Side-chain replacements in a nanobody against glutaredoxin

Target, glutaredoxin: MSYEELFPKLDAFVESNKVVLFMKGDPEAPKCGFSKKVVEALKNEGVESFAHMNILANDTLREGVKKYSDWPTYPQLYVDGEFVGGCDIVLQMAEDGELHELLLEKGVITA

Starting nanobody: QLQLVESGGGLVQPGGSLRLSCEASGFLIRFNLIGWYRQAPGKQRELVAYIIAGGATDYADSVKGRFTISRDNAKNTVYLQMNSLRPEDTAIYYCAKMRLPGGVESVSYWGKGTPVTVSS

The two are predicted to dock like this:
Amino acid sequence: MSYEELFPKLDAFVESNKVVLFMKGDPEAPKCGFSKKVVEALKNEGVESFAHMNILANDTLREGVKKYSDWPTYPQLYVDGEFVGGCDIVLQMAEDGELHELLLEKGVITA
Amino acid sequence: QLQLVESGGGLVQPGGSLRLSCEASGFLIRFNLIGWYRQAPGKQRELVAYIIAGGATDYADSVKGRFTISRDNAKNTVYLQMNSLRPEDTAIYYCAKMRLPGGVESVSYWGKGTPVTVSS
């Protein structure tokens, strides 16, 4: 699959799911500590279920998502079709209470 | 209704400074990816700077060290401080709500723009 074919599919994926995580491994079996930490942060906020892609599944996906977002690392969190950040950003937002507020504002969780 | 309203553009001499403002309504800038783009006559719009929900910023190479993006979440306003202005900075400057960093196709909502002219 070329990047020309990949990017429209990534658009559809992030737009059709409220929360999307591109990660190493799966939420039930993360393959990297950074991916594990973001999964835990989402669960701590009450997001028990979210869409994901395991970018270790193939090299086209792994390199293509970096080009799509212009972001060089994993994990990558999207909410309501918009890029939020990687591990360090998401964890900082969780620590500051900003991740909770973002999830409320975007309608992912309720008060 | 989403709105982005830019202000602060004008005519300035080379080496001068301007501060652009972008006031948002209908959404909170603190939770969104906001960028400044510019369009010079006869050229395509290009990304100048952006700020993400967590507050991290990035800049086009052509403006690094001269331009600073910032925000005031209480006023729901994003700023672009432009210092050491050059004639090649002449453009219409647009505030944008973005889905991800990148070209114009990454933008979900455009402001109306504010013209900046750098000329002696």
């Amino acid at each position: 699959m070329s990047y020309e074919e990949l990017f429209p599919k990534l658009d559809a994926f992030v737009e059709s799911n409220k929360v999307v995580l591109f990660m190493k491994g799966d939420p039930e079996a993360p393959k990297c500590g950074f991916s594990k930490k973001v999964v835990e942060a989402l669960k701590n906020e009450g997001v028990e279920s979210f869409a994901h892609m395991n970018i270790l599944a193939n090299d086209t996906l792994r390199e293509g998502v970096k080009k799509y977002s212009d972001w060089p690392t994993y994990p990558q969190l999207y909410v309501d079709g918009e890029f939020v950040g990687g591990c360090d950003i998401v964890l900082q937002m969780a620590e500051d209470g900003e991740l909770h507020e973002l999830l409320l504002e975007k309608g992912v969780i309720t008060a | 209704q989403l709105q982005l309203v830019e202000s602060g553009g004008g005519l300035v001499q080379p080496g001068g400074s301007l501060r652009l403002s972008c006031e948002a309504s209908g959404f909170l800038i603190r939770f969104n990816l906001i960028g400044w783009y510019r369009q010079a006559p006869g050229k395509q719009r290009e990304l100048v700077a952006y700020i993400i929900a967590g507050g991290a910023t990035d800049y086009a190479d052509s403006v690094k060290g001269r331009f600073t993006i910032s925000r005031d979440n209480a006023k729901n306003t994003v700023y672009l401080q432009m210092n050491s202005l050059r004639p090649e900075d002449t453009a219409i400057y647009y505030c944008a709500k973005m889905r991800l960093p990148g070209g114009v196709e990454s933008v979900s909502y455009w402001g109306k723009g504010t013209p900046v002219t750098v000329s002696s």

The site combined helical surfaces of glutaredoxin with the strand carrying Glu82 and Phe83. The nanobody's CDR1 lay against target residues Glu98 to Lys106, CDR2 touched Ile89, and CDR3 reached from the strand to Tyr68, Asp11 and Glu15. Numbering runs sequentially along each chain and follows no antibody scheme.

All structures and binding outcomes here were predicted, and none was measured. Each candidate was compared with the template, the best design up to that point.

The first candidate modeled was F31I, and it appeared to impair binding. In CDR1, Phe31 had rested against the target's Glu101, Leu102 and Glu105. Isoleucine may have covered that helical face less well, but the variant could not be placed reliably enough to tell.

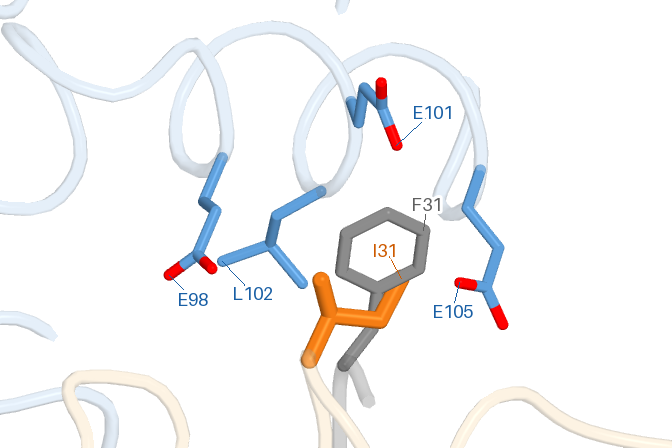
F31I near target Glu98, Glu101, Leu102 and Glu105, with the old side chain in gray, the new one in orange and target residues in blue. Dashes in these pictures mark polar contacts in a single prediction; the text follows the consensus of the predictions, so the two can differ.

For A53I in CDR2, expected binding was on par with the template's. Alanine had only grazed target Met93 and Leu102, whereas isoleucine packed against Val84 and Met93. Binder Ile52 also gained target Trp71, but binder Leu28 lost Glu105, so the changes may have canceled. Alanine stayed.

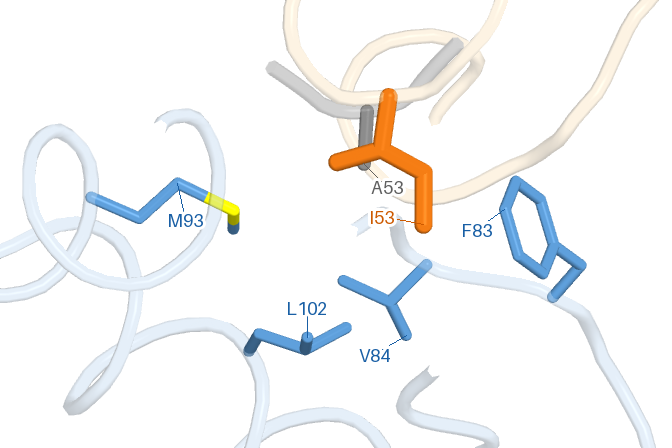
A53I with target Phe83, Val84, Met93 and Leu102.

Per the model, R99Y probably impaired recognition severely. This CDR3 arginine had formed salt bridges with target Asp11 and Glu15, a hydrogen bond with Tyr68 and a main-chain hydrogen bond with Phe83. The variant gave no trustworthy pose, though losing a positive charge beside two carboxylates was a plausible cause.

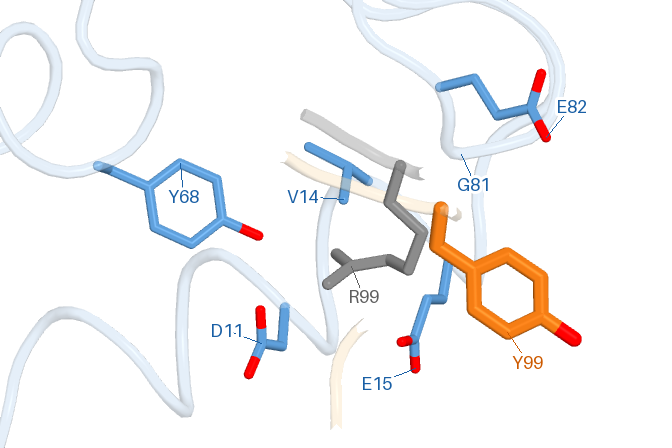
R99Y with target Asp11, Val14, Glu15, Tyr68, Gly81 and Glu82.

Against the template, L100R likely won on binding, by a large predicted margin. Leucine at this CDR3 position had simply leaned on target Tyr68 and Ser69. Arginine kept that packing, extended it to Tyr78, formed a salt bridge with Asp11 and hydrogen-bonded to both the backbone and side chain of Tyr68. Its aliphatic stem seemed to do leucine's job while its charged tip satisfied the polar groups beyond.

Binder Arg99 gave up Asp11 and Tyr68 in the process, while binder Asn32 and Leu33 settled against target Glu82. This candidate became the template.

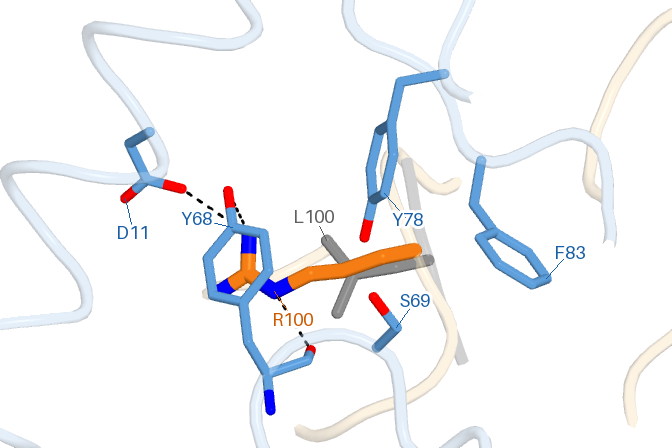
L100R with target Asp11, Tyr68, Ser69, Tyr78 and Phe83.

Predicted affinity decreased following G54L. The CDR2 glycine had scarcely reached target Ile89 and Met93, and leucine engaged both, along with Gln92. However, binder Leu33 lost its backbone hydrogen bond and packing with target Glu82. The added bulk may have shifted the nanobody, trading a good fit at the strand for local contact.

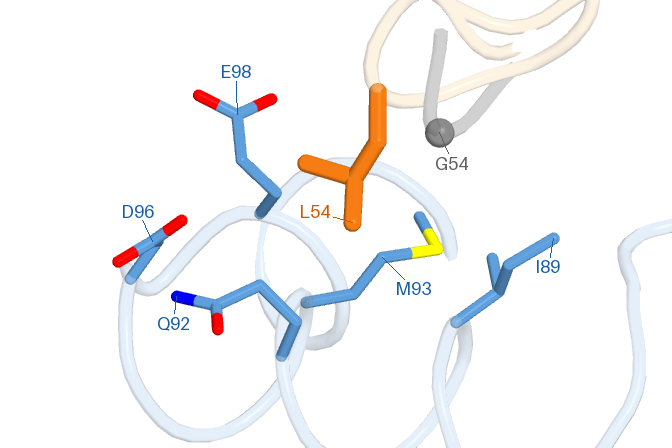
G54L with target Ile89, Gln92, Met93, Asp96 and Glu98.

Next to the template, the L33P variant was predicted to bind about equally well. Proline, which has no amide hydrogen to donate, kept this CDR1 position against target Glu82 but lost the backbone hydrogen bond. Binder Asn32 also left Glu82, while Ile52 picked up target Trp71, perhaps in compensation. Leucine was retained.

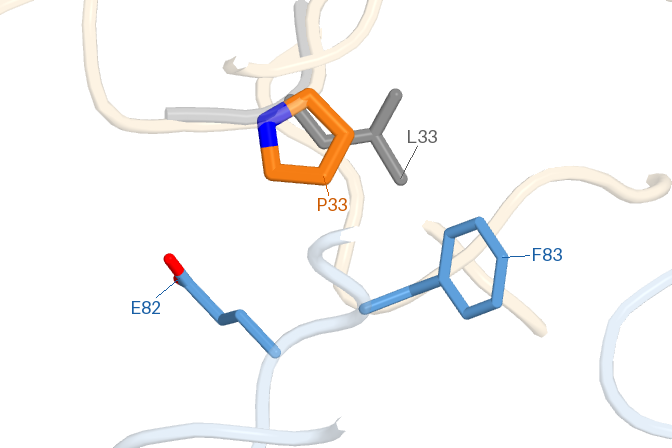
L33P with target Glu82 and Phe83.

When F31E was modeled, it appeared to weaken binding. Glutamate still touched target Leu102 and Glu105 but lost the ring's contact with Glu101. A carboxylate was presumably a poor partner for a leucine flanked by acids.

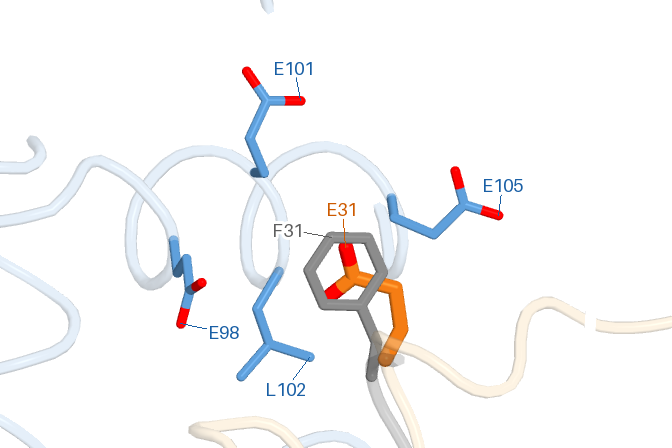
F31E with target Glu98, Glu101, Leu102 and Glu105.

For F31V, binding was expected to be weaker than the template's. Valine likewise held target Leu102 and Glu105 without reaching Glu101, and a new contact between binder Ala53 and target Met93 did not make up the difference. Since isoleucine and valine had lost along with glutamate, the common problem was probably the missing breadth of the ring. Phe31 stayed.

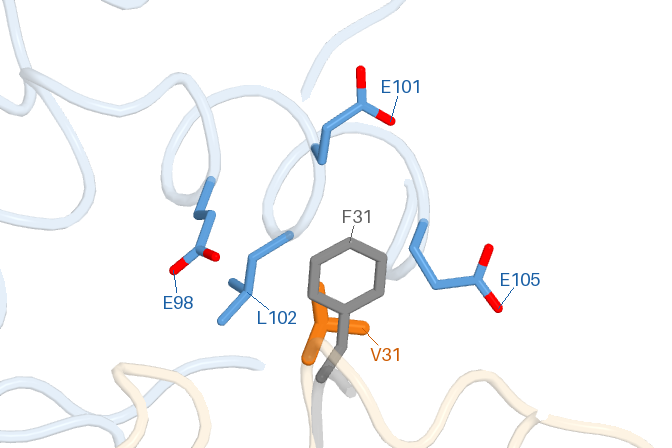
F31V with target Glu98, Glu101, Leu102 and Glu105.

According to the model, I34M probably enhanced recognition. Neither residue at this CDR1 position made steady contact with glutaredoxin, and the only change elsewhere was the loss of a salt bridge between binder Arg30 and target Glu101. The contacts did not explain the gain. Met34 was carried forward alongside Arg100.

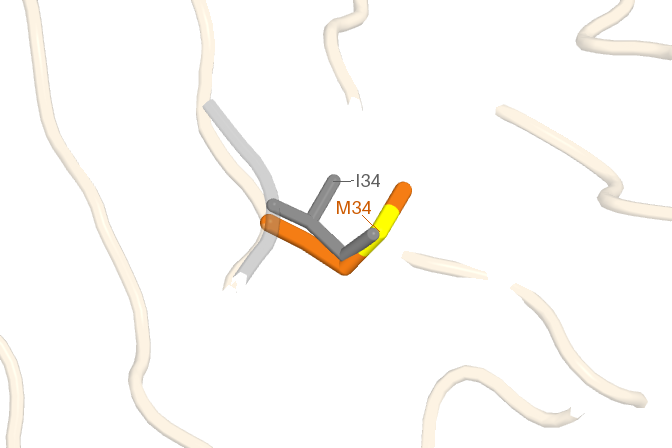
I34M, with no target residue close enough to be drawn.

Set against that template, A56Y was a likely winner on predicted binding. The CDR2 alanine had only brushed target Ile89, while tyrosine lay against both Ile89 and Trp71. An aromatic ring seemed well suited to spanning these hydrophobic side chains, one from a helix and the other from a loop. Tyr56 joined the template.

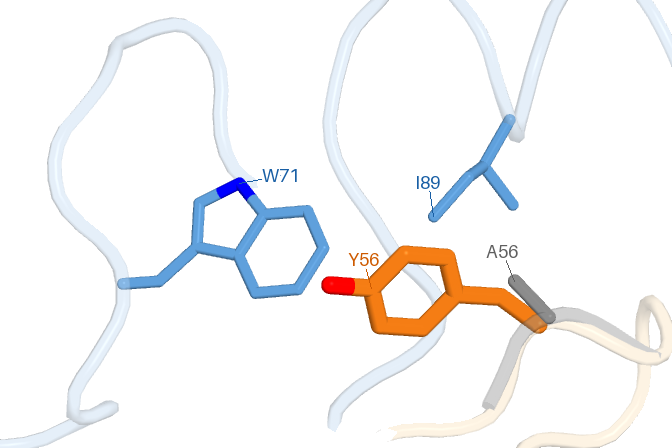
A56Y with target Trp71 and Ile89.

Computed affinity was roughly maintained following N32E. In CDR1, asparagine had packed against target Glu82 and hydrogen-bonded to Lys106. Glutamate made a salt bridge with Lys106 but brought its negative charge close to Glu82, so attraction and repulsion may have offset each other. The replacement was not kept.

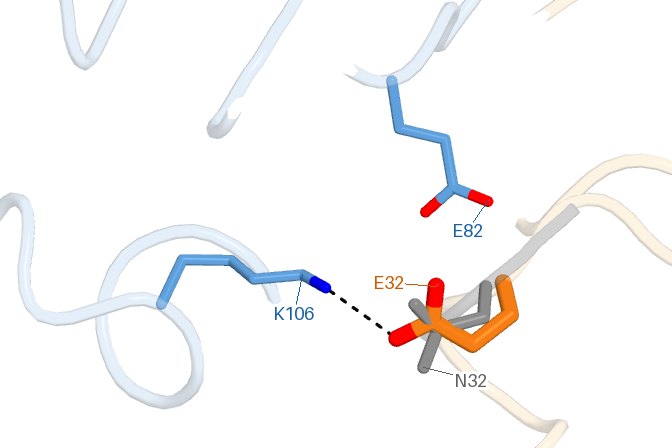
N32E with target Glu82 and Lys106.

Compared with the template, the Y56R variant bound worse in the model. Arginine reached target Trp71 and Ile89 just as tyrosine had, so the partners alone did not account for the drop. A flexible, charged side chain probably suited this nonpolar patch less well than a ring.

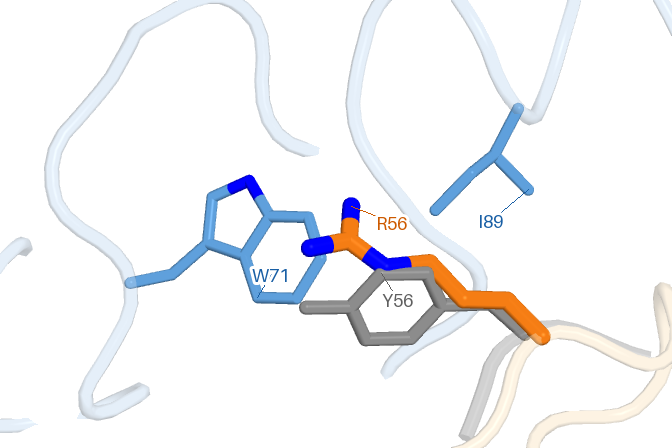
Y56R with target Trp71 and Ile89.

The next replacement modeled, R30F, appeared to impair binding. The CDR1 arginine had formed a salt bridge with target Glu98, and phenylalanine merely rested against that residue. This suggested that the acidic edge of the site valued charge pairing above nonpolar contact.

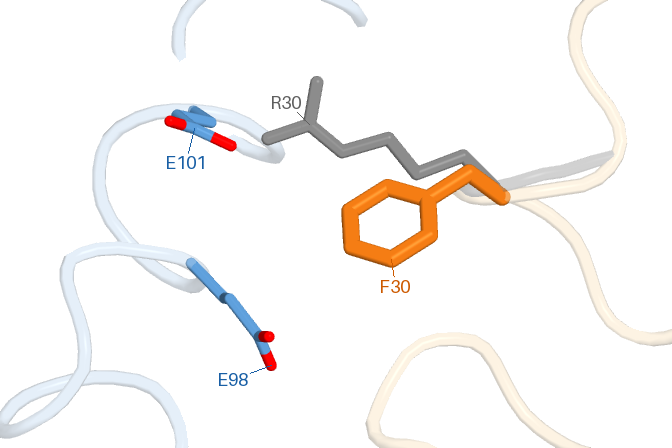
R30F with target Glu98 and Glu101.

For Y56W, expected binding was about level with the template's. Tryptophan covered the same target pair, Trp71 and Ile89. Either aromatic side chain apparently served, with no clear return on the larger one, and tyrosine remained.

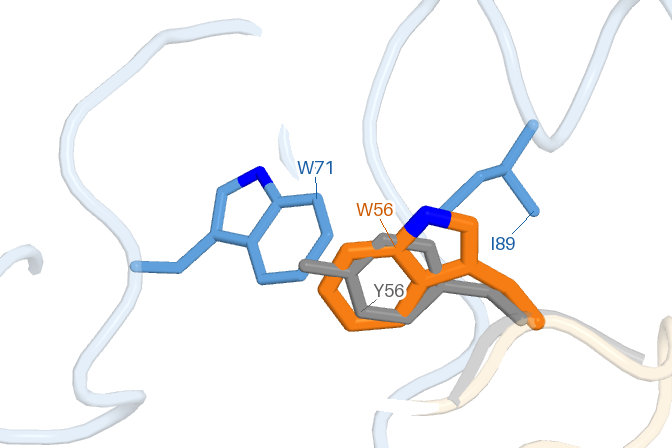
Y56W with target Trp71 and Ile89.

Per the model, R100E probably did great harm to recognition. Arginine had tied together target Asp11, Tyr68, Ser69 and Tyr78, and with glutamate no dependable binding arrangement emerged. In the template's pose, the reversed charge would have faced Asp11, presumably turning a salt bridge into repulsion while also removing hydrogen-bond donors.

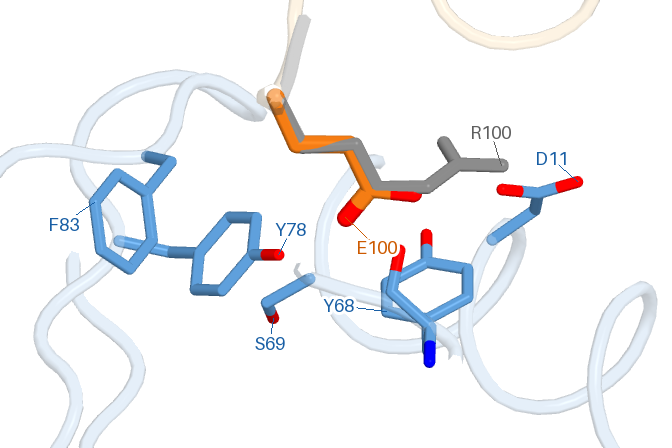
R100E laid onto the earlier design's pose, with target Asp11, Tyr68, Ser69, Tyr78 and Phe83.

Following Y56V, predicted affinity fell relative to the template. Valine kept tyrosine's contact with target Ile89 but lost Trp71. Taken with the other variants here, this suggested that the position needed both reach, which alanine and valine lacked, and an uncharged aromatic face, which arginine lacked.

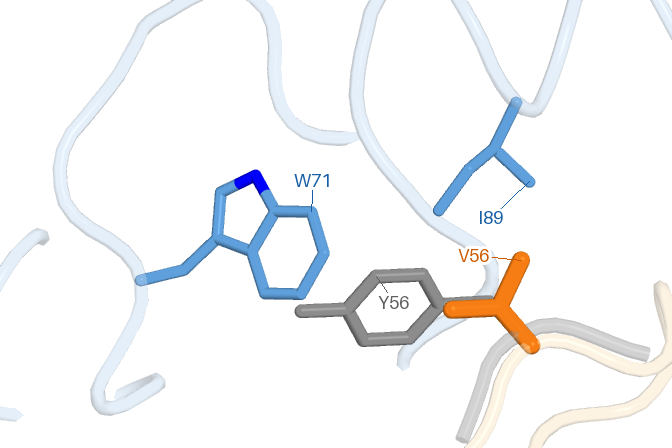
Y56V with target Trp71 and Ile89.

The best design overall was L100R+I34M+A56Y. It was predicted to bind far better than the starting nanobody, with a confidently modeled interface.

Final nanobody: QLQLVESGGGLVQPGGSLRLSCEASGFLIRFNLMGWYRQAPGKQRELVAYIIAGGYTDYADSVKGRFTISRDNAKNTVYLQMNSLRPEDTAIYYCAKMRRPGGVESVSYWGKGTPVTVSS

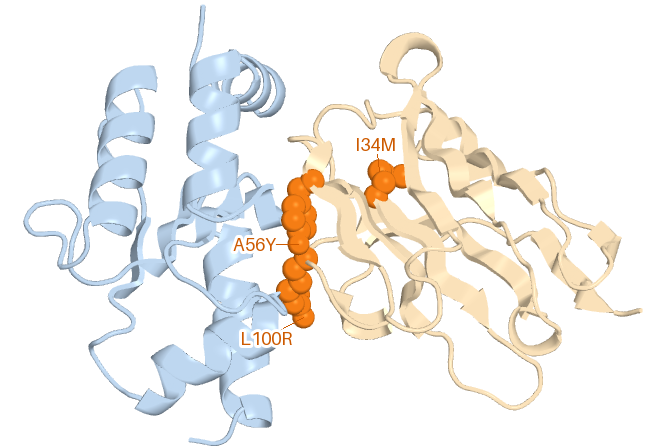
The whole final complex, with the target in pale blue, the binder in pale orange and the side chains changed by L100R+I34M+A56Y as orange spheres.

The predictions favored a binder that met this target's acidic groups with positive charge and its hydrophobic patches with aromatic rings. Binder Arg100 brought the largest gain, engaging target Asp11 and Tyr68, and binder Arg30 paired usefully with Glu98. Arginine was also much preferred to tyrosine at binder position 99, although that comparison preceded L100R, and Arg99 ended with only its main-chain bond to target Phe83. The favored rings were binder Phe31 over target Glu101, Leu102 and Glu105, and tyrosine or tryptophan at 56 across target Trp71 and Ile89. Methionine was preferred at binder position 34 for reasons that remained unclear, while 32, 33 and 53 each tolerated the one replacement tried.

The binder changes to avoid, on these predictions, were an acid at 100, aromatics in place of the arginines at 30 and 99, nonaromatic residues at 31 and 56, and a bulky leucine at 54, where extra local packing came with lost contact at the target's strand.